# Reshaping a minibinder against a winged helix domain

We start with an 88-residue minibinder that lays its first and third helices against our target, a winged helix DNA-binding domain-containing protein from Streptosporangiaceae.

The target: MSRKPSLAQRAVLERCRDEQVWYDYLHPRRSGVGARTFDALFDAGWIAYGGERGSSRLLVLTEAGRAVLDAEDAS

The starting design: SEEDRERDEERLLAQLRKLLADFERADASGEDPSEELIREFVRLLAENASLISRRLAEYLADLGKKFKNPKIRRAFEEALREYRRASQ

Computed backbone of the complex, before any changes:
Amino acid sequence: MSRKPSLAQRAVLERCRDEQVWYDYLHPRRSGVGARTFDALFDAGWIAYGGERGSSRLLVLTEAGRAVLDAEDAS
Amino acid sequence: SEEDRERDEERLLAQLRKLLADFERADASGEDPSEELIREFVRLLAENASLISRRLAEYLADLGKKFKNPKIRRAFEEALREYRRASQ
């Protein structure tokens, strides 16, 4: 089954493409990324970790995440 | 409701941060964690298992391994065992 990102998921994917996004396990709301959105993006295979800083992880797009954004932009 | 879940998550995380800071202070001071701190931590994870994602639990497991004090490491192992039991 193909999946489309929700508006919230797409916004996070676009942020990951355009800037550094740090997800903080202990302060997820400060990250601007909800825990459920984070879990869904990870479960979909669209983001991965690109680094660590304390309780934070740098979110980077996977090939699948980049492909999903490219598909959304083309439509 | 989603609003209730978010509020419960914020409460859980605030409590978790306090307990983690206490473990960090004990470890930095070369002191053992109190039995009450251990019990609170185990209870917090077990009672709130539905609010703790697998990824947060993995973060906590990895964090626990970094403590020098073996009693702290065992406390994290116990808390995560109870979390897994409660998650079934």

From helix 1, binder Leu13, Leu16, Arg17 and Leu20 meet the target's Leu26–Pro28 stretch. From helix 3, Arg55, Leu56 and Tyr59 gather around target Tyr25. Every structure and binding change we discuss is computed, not measured.

## p.Arg5Tyr and p.Tyr59Phe

With these replacements, the predicted interaction is reinforced. Binder Arg5 only grazes target Arg36, whereas tyrosine packs against it, perhaps also easing charge repulsion. Phe59 keeps the old contacts with target Tyr25, Leu26, Ser55 and Arg57. Binder Glu10 loses its salt bridge to target Arg29, but we keep both replacements.

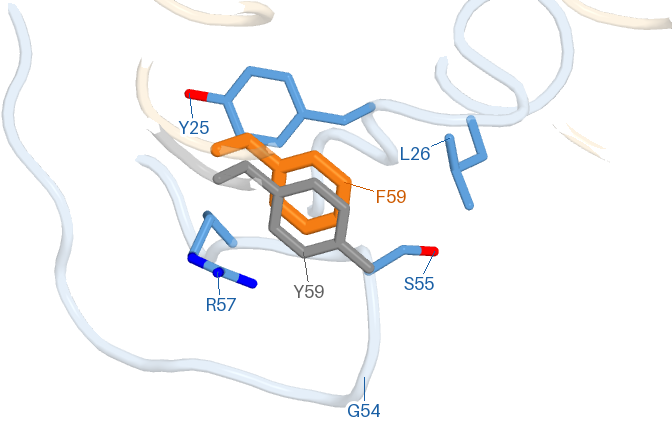
Here is p.Tyr59Phe near target Tyr25, Leu26 and Arg57, with the old side chain gray, the new one orange and the target's residues blue. Here and below, any dashes link polar atoms that lie close in one sampled model; the text follows the consensus of the predictions, so the two can differ.

## p.Glu6Asp, p.Arg55Ser and p.Phe59Gly

For binding, this trio is predicted to be beneficial. Binder position 6 switches its salt bridge from target Arg29 to Arg36. Ser55 gives up arginine's bridge to target Asp43 and hydrogen-bonds to Tyr23, while Gly59 trades ring packing for a backbone hydrogen bond to Tyr25. Smaller side chains may let helix 3 settle closer, and binder Asp62 now pairs with target Arg57. All three stay.

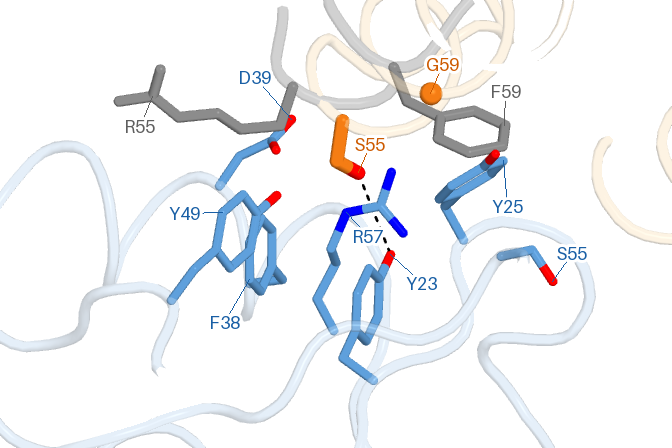
We see p.Arg55Ser and p.Phe59Gly beside target Tyr23, Tyr25 and Phe38.

## p.Glu9Asp and p.Leu20Tyr

In the model, this mutant reduces affinity sharply against the best design so far. Binder position 9 loses its faint touch on target Ala35, Tyr20 loses leucine's packing on target Leu26, and the pose shifts. The ring may fit poorly here. We keep neither.

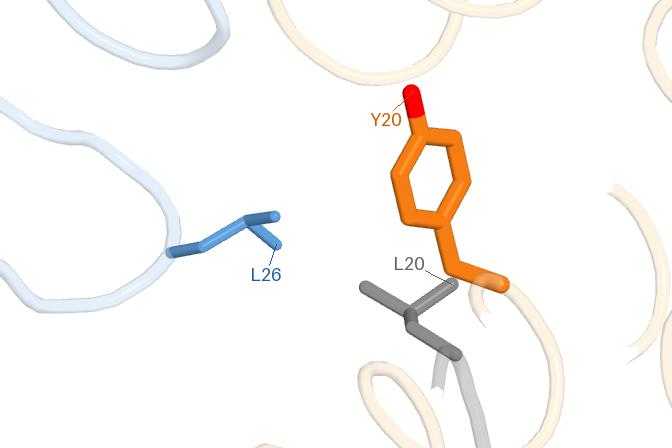
This is p.Leu20Tyr with target Leu26.

## p.Ser53Gly and p.Arg54Pro

The prediction for this pair is favorable. Binder position 53 remains barely in contact. Pro54 still packs on target Asp39, although arginine's backbone hydrogen bond there and its salt bridge to Asp43 disappear. Binder Ser55 changes its hydrogen-bond partner from target Tyr23 to Asp39. Proline plausibly steadies the start of helix 3, and both replacements carry forward.

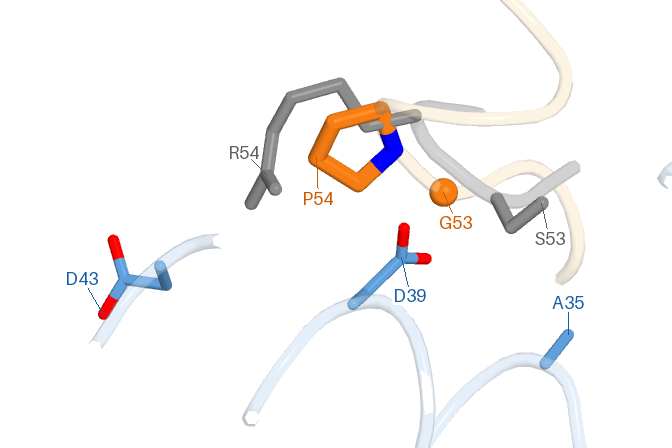
Target Ala35, Asp39 and Asp43 appear with p.Ser53Gly and p.Arg54Pro.

## p.Ser55Glu and p.Leu56Thr

These replacements badly undermine the predicted interaction, and the model cannot place the binder reliably. Glutamate would put a negative charge where serine hydrogen-bonds to target Asp39, and threonine offers target Tyr25 less hydrophobic surface than leucine. Either could be responsible, and we drop both.

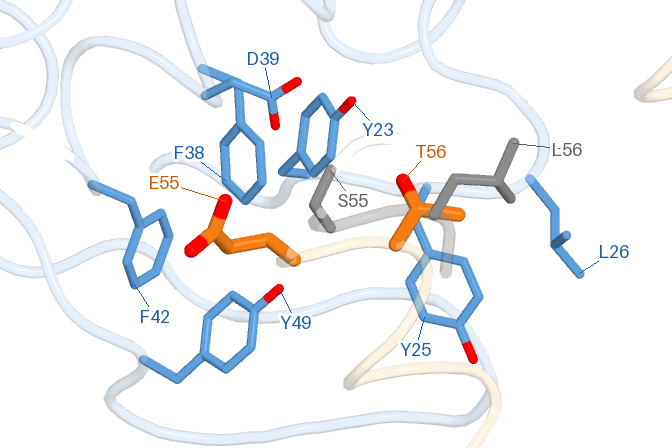
Here p.Ser55Glu and p.Leu56Thr appear among target Tyr25, Phe38 and Asp39.

## p.Arg17Ala and p.Leu56Glu

For binding, this pair is predicted to be very harmful, leaving no trustworthy pose. Alanine cannot make arginine's hydrogen bonds to target His27 and the Leu26 backbone. Glu56 would bring a charge to the spot where leucine packs on target Tyr25. We move on without them.

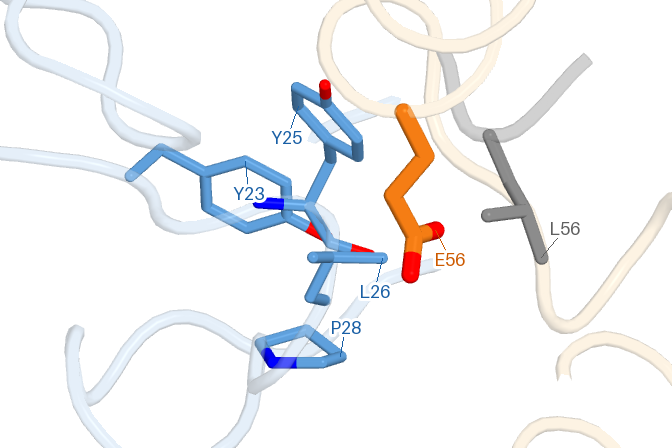
We see p.Leu56Glu near target Tyr25 and Leu26.

## p.Leu20Gln and p.Leu60Lys

This mutant greatly lowers predicted affinity, and its placement is uncertain. Binder Leu20 packs on target Leu26, and Leu60 brushes Tyr25. Making both polar probably weakens this hydrophobic patch, and may disturb the binder's own fold. Both leucines stay.

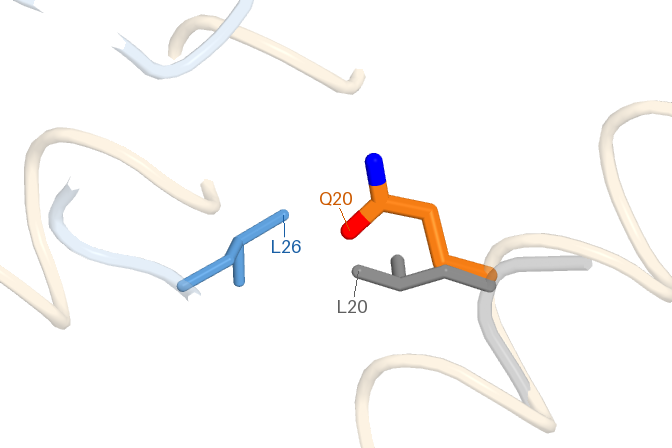
The p.Leu20Gln mutant is laid onto the earlier design's pose beside target Leu26.

## p.Gly53Tyr and p.Leu63Val

Here we get essentially no predicted effect. Where glycine hardly reaches the target, Tyr53 packs on target Tyr25 and Ala35 and hydrogen-bonds to the Tyr25 backbone. Val63, like leucine, is marginal. Binder Ser55 loses a hydrogen bond to target Asp39 and gains one to Tyr23, so the changes may cancel. The best design so far stands.

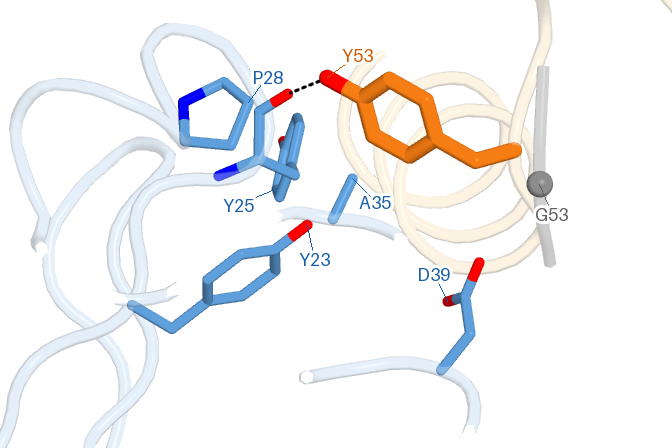
This is p.Gly53Tyr near target Tyr25, Ala35 and Asp39.

## p.Leu56Phe and p.Leu63Arg

With these two, the predicted interaction is severely weakened, and no dependable pose emerges. Phenylalanine may be too bulky for leucine's place on target Tyr25, while arginine adds a charge where Leu63 skims target Tyr25 and Leu26. Neither is retained.

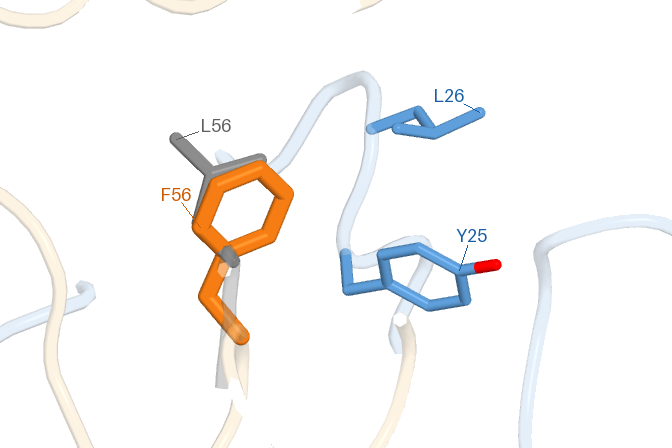
Target Tyr25 and Leu26 appear with p.Leu56Phe.

## p.Leu13Glu and p.Lys66Tyr

For binding, the model finds this pair highly damaging and gives no convincing complex. Binder Leu13 packs on target Pro28, an unlikely partner for a carboxylate, and tyrosine cannot reproduce Lys66's salt bridge to target Glu52. We discard both.

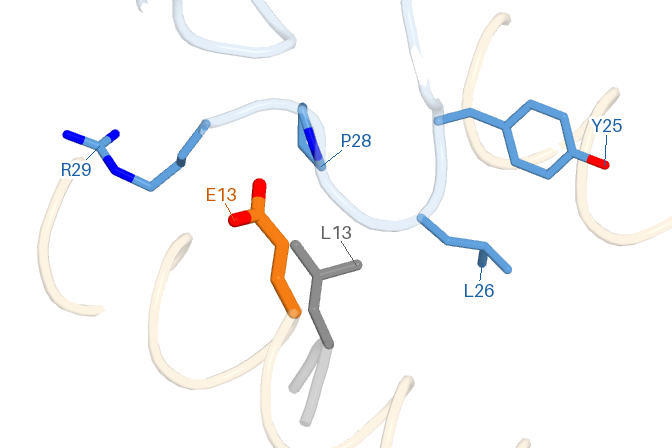
Here is p.Leu13Glu near target Leu26, Pro28 and Arg29.

## p.Glu2Gln and p.Leu16Gln

This mutant brings a large drop in predicted affinity. Neutral Gln2 loses the salt bridge to target Arg36. Gln16 touches target Leu26 as lightly as leucine does, so any cost there may lie in the binder's own packing. Neither carries forward.

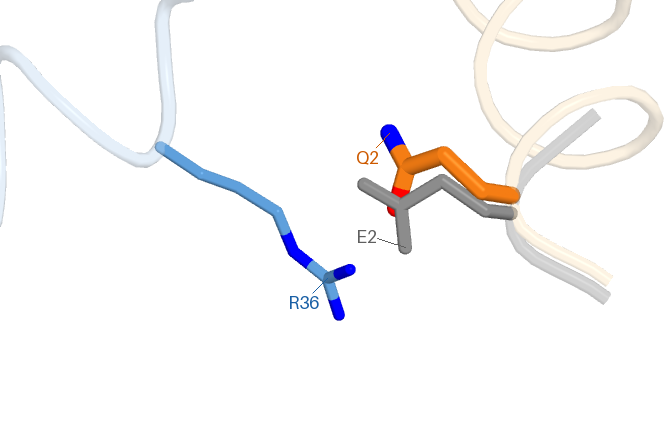
We see p.Glu2Gln with target Arg36.

## p.Glu9Gln and p.Leu12Met

The computed verdict on this pair is favorable. Binder Gln9 adds a faint touch on target Pro28 to that on Ala35, and position 12 makes no lasting contact before or after. These contacts explain little. Elsewhere, binder Leu16 packs on target Leu26, and Pro54 on target Phe42 and Asp43, suggesting a subtle reseating. We keep both.

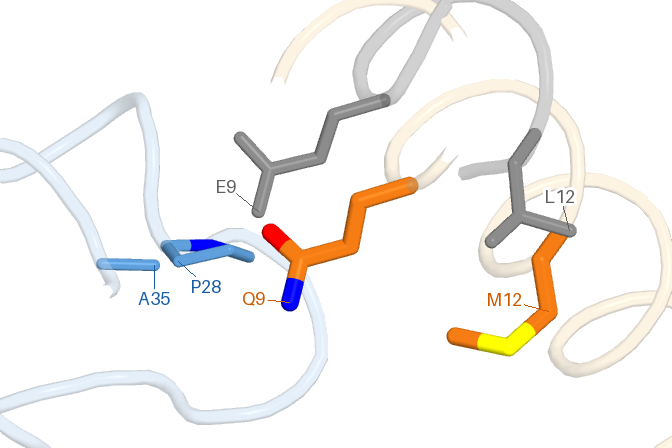
Target Pro28 and Ala35 appear with p.Glu9Gln and p.Leu12Met.

## p.Arg11Pro and p.Glu58Leu

These replacements strengthen the predicted interaction. Binder Glu58 packs on target Tyr49 alone, whereas leucine also reaches Phe42, a sensible match for two aromatic rings. Position 11 stays off the interface, and proline's contribution is unclear. Binder Asp6 gains a hydrogen bond to the target's Ala35 backbone. This becomes the best design so far.

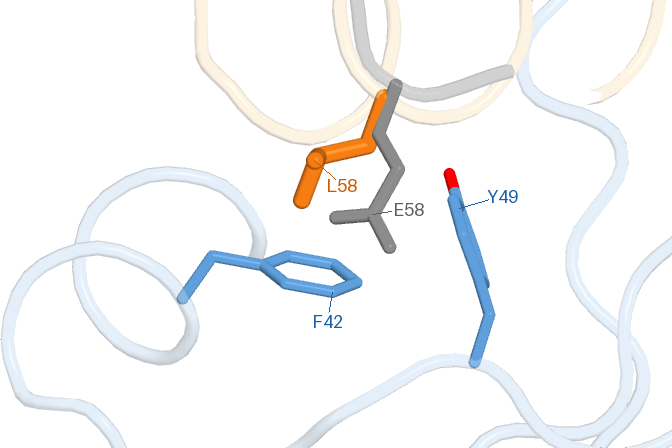
This is p.Glu58Leu beside target Phe42 and Tyr49.

## p.Gln9Glu and p.Leu56Ile

For binding, this pair is expected to be very detrimental. Binder position 9 keeps its faint contacts, but Ile56 only brushes target Tyr25, and binder Arg17 loses its hydrogen bond to target His27. Even leucine's isomer may have the wrong shape, though the returning charge could also matter. We keep neither.

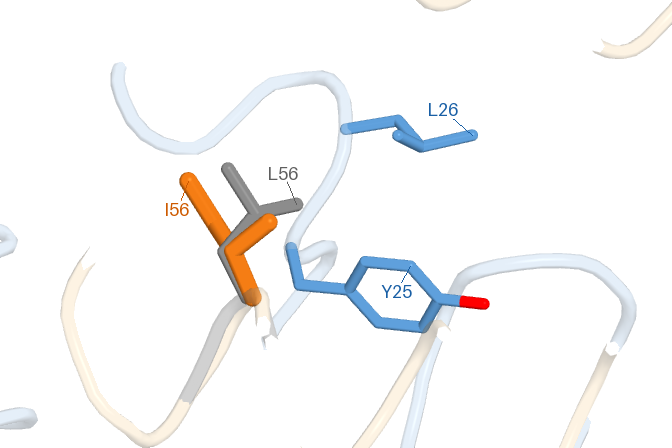
Here is p.Leu56Ile near target Tyr25 and Leu26.

## p.Asp6Glu, p.Gly53Leu and p.Pro54Val

This mutant cuts predicted affinity steeply. Binder Glu6 adds packing on target Arg29, and Leu53 on Ala35, Arg36 and Asp39. Val54 keeps target Phe42 but loses proline's packing on Asp39 and Asp43, hydrogen-bonding to Asp39 through its backbone instead. Binder Arg17's hydrogen bond to target His27 and Leu58's packing on Tyr49 vanish, perhaps outweighing the additions. All three are dropped.

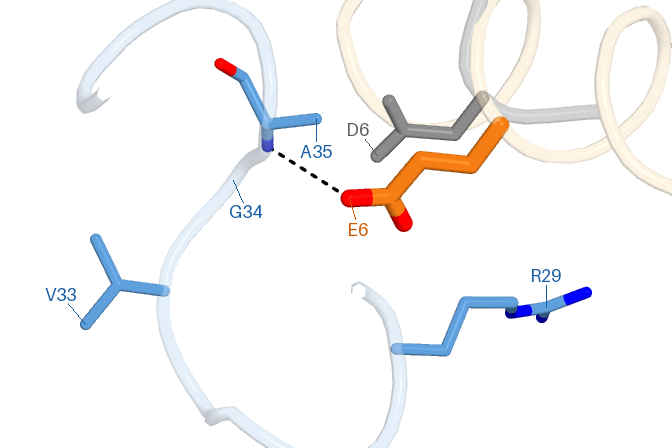
We see p.Asp6Glu near target Arg29, Gly34 and Ala35.

## p.Glu36Ala and p.Ser55Arg

The prediction here is strongly unfavorable. Binder position 36, in helix 2, has no stable target contact either way. Arg55 packs on target Phe38, Asp39 and Phe42 but forfeits serine's hydrogen bonds to Asp39 and Tyr49. That loss is the likelier cause, and we keep neither replacement.

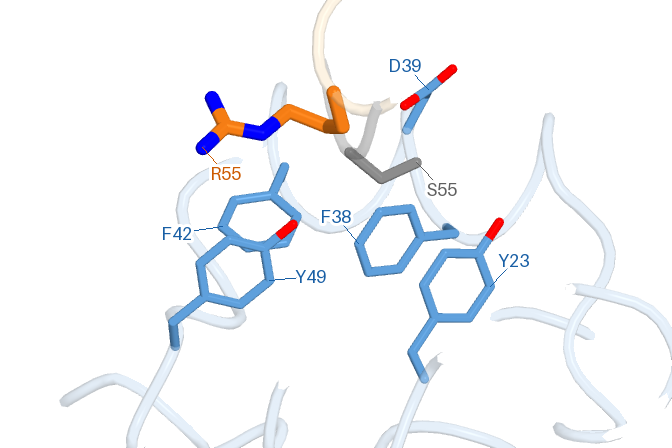
Target Phe38, Asp39, Phe42 and Tyr49 appear with p.Ser55Arg.

## What this target wants

The best design overall is the one reached with p.Arg11Pro and p.Glu58Leu. It has a confidently modelled interface and far better predicted binding than the start.

The final design: SEEDYDRDQEPMLAQLRKLLADFERADASGEDPSEELIREFVRLLAENASLIGPSLALGLADLGKKFKNPKIRRAFEEALREYRRASQ

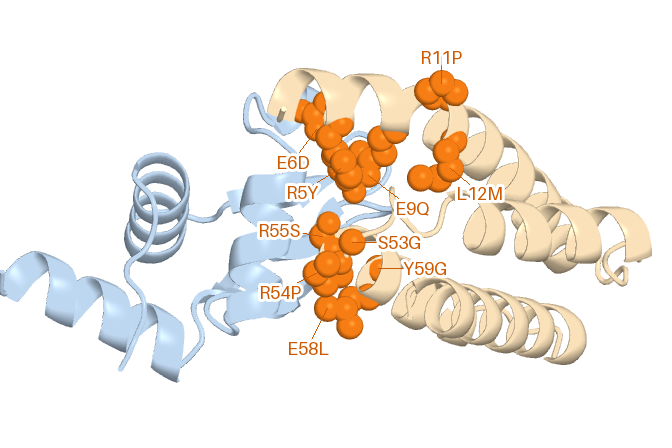
The whole final complex shows the target in pale blue, the binder in pale orange and the side chains that differ from the start as orange spheres.

Since replacements come in groups, individual preferences are inferences. On helix 1, the predictions favor leucines at 13, 16 and 20 against target Pro28 and Leu26, Arg17 hydrogen-bonding to His27 and the Leu26 backbone, and Tyr5 on target Arg36.

On helix 3, they favor compact Pro54 and Ser55 by target Asp39, Leu56 on Tyr25, Leu58 against Phe42 and Tyr49, and Gly59 offering its backbone to Tyr25. Binder Asp62 and Lys66 supply opposite charges for target Arg57 and Glu52.

The predictions argue against making the contact leucines polar, enlarging Leu20, or putting long charged side chains at 55. They also argue for leaving Leu56 alone, since every mutant that alters it fares far worse, even when the replacement is hydrophobic.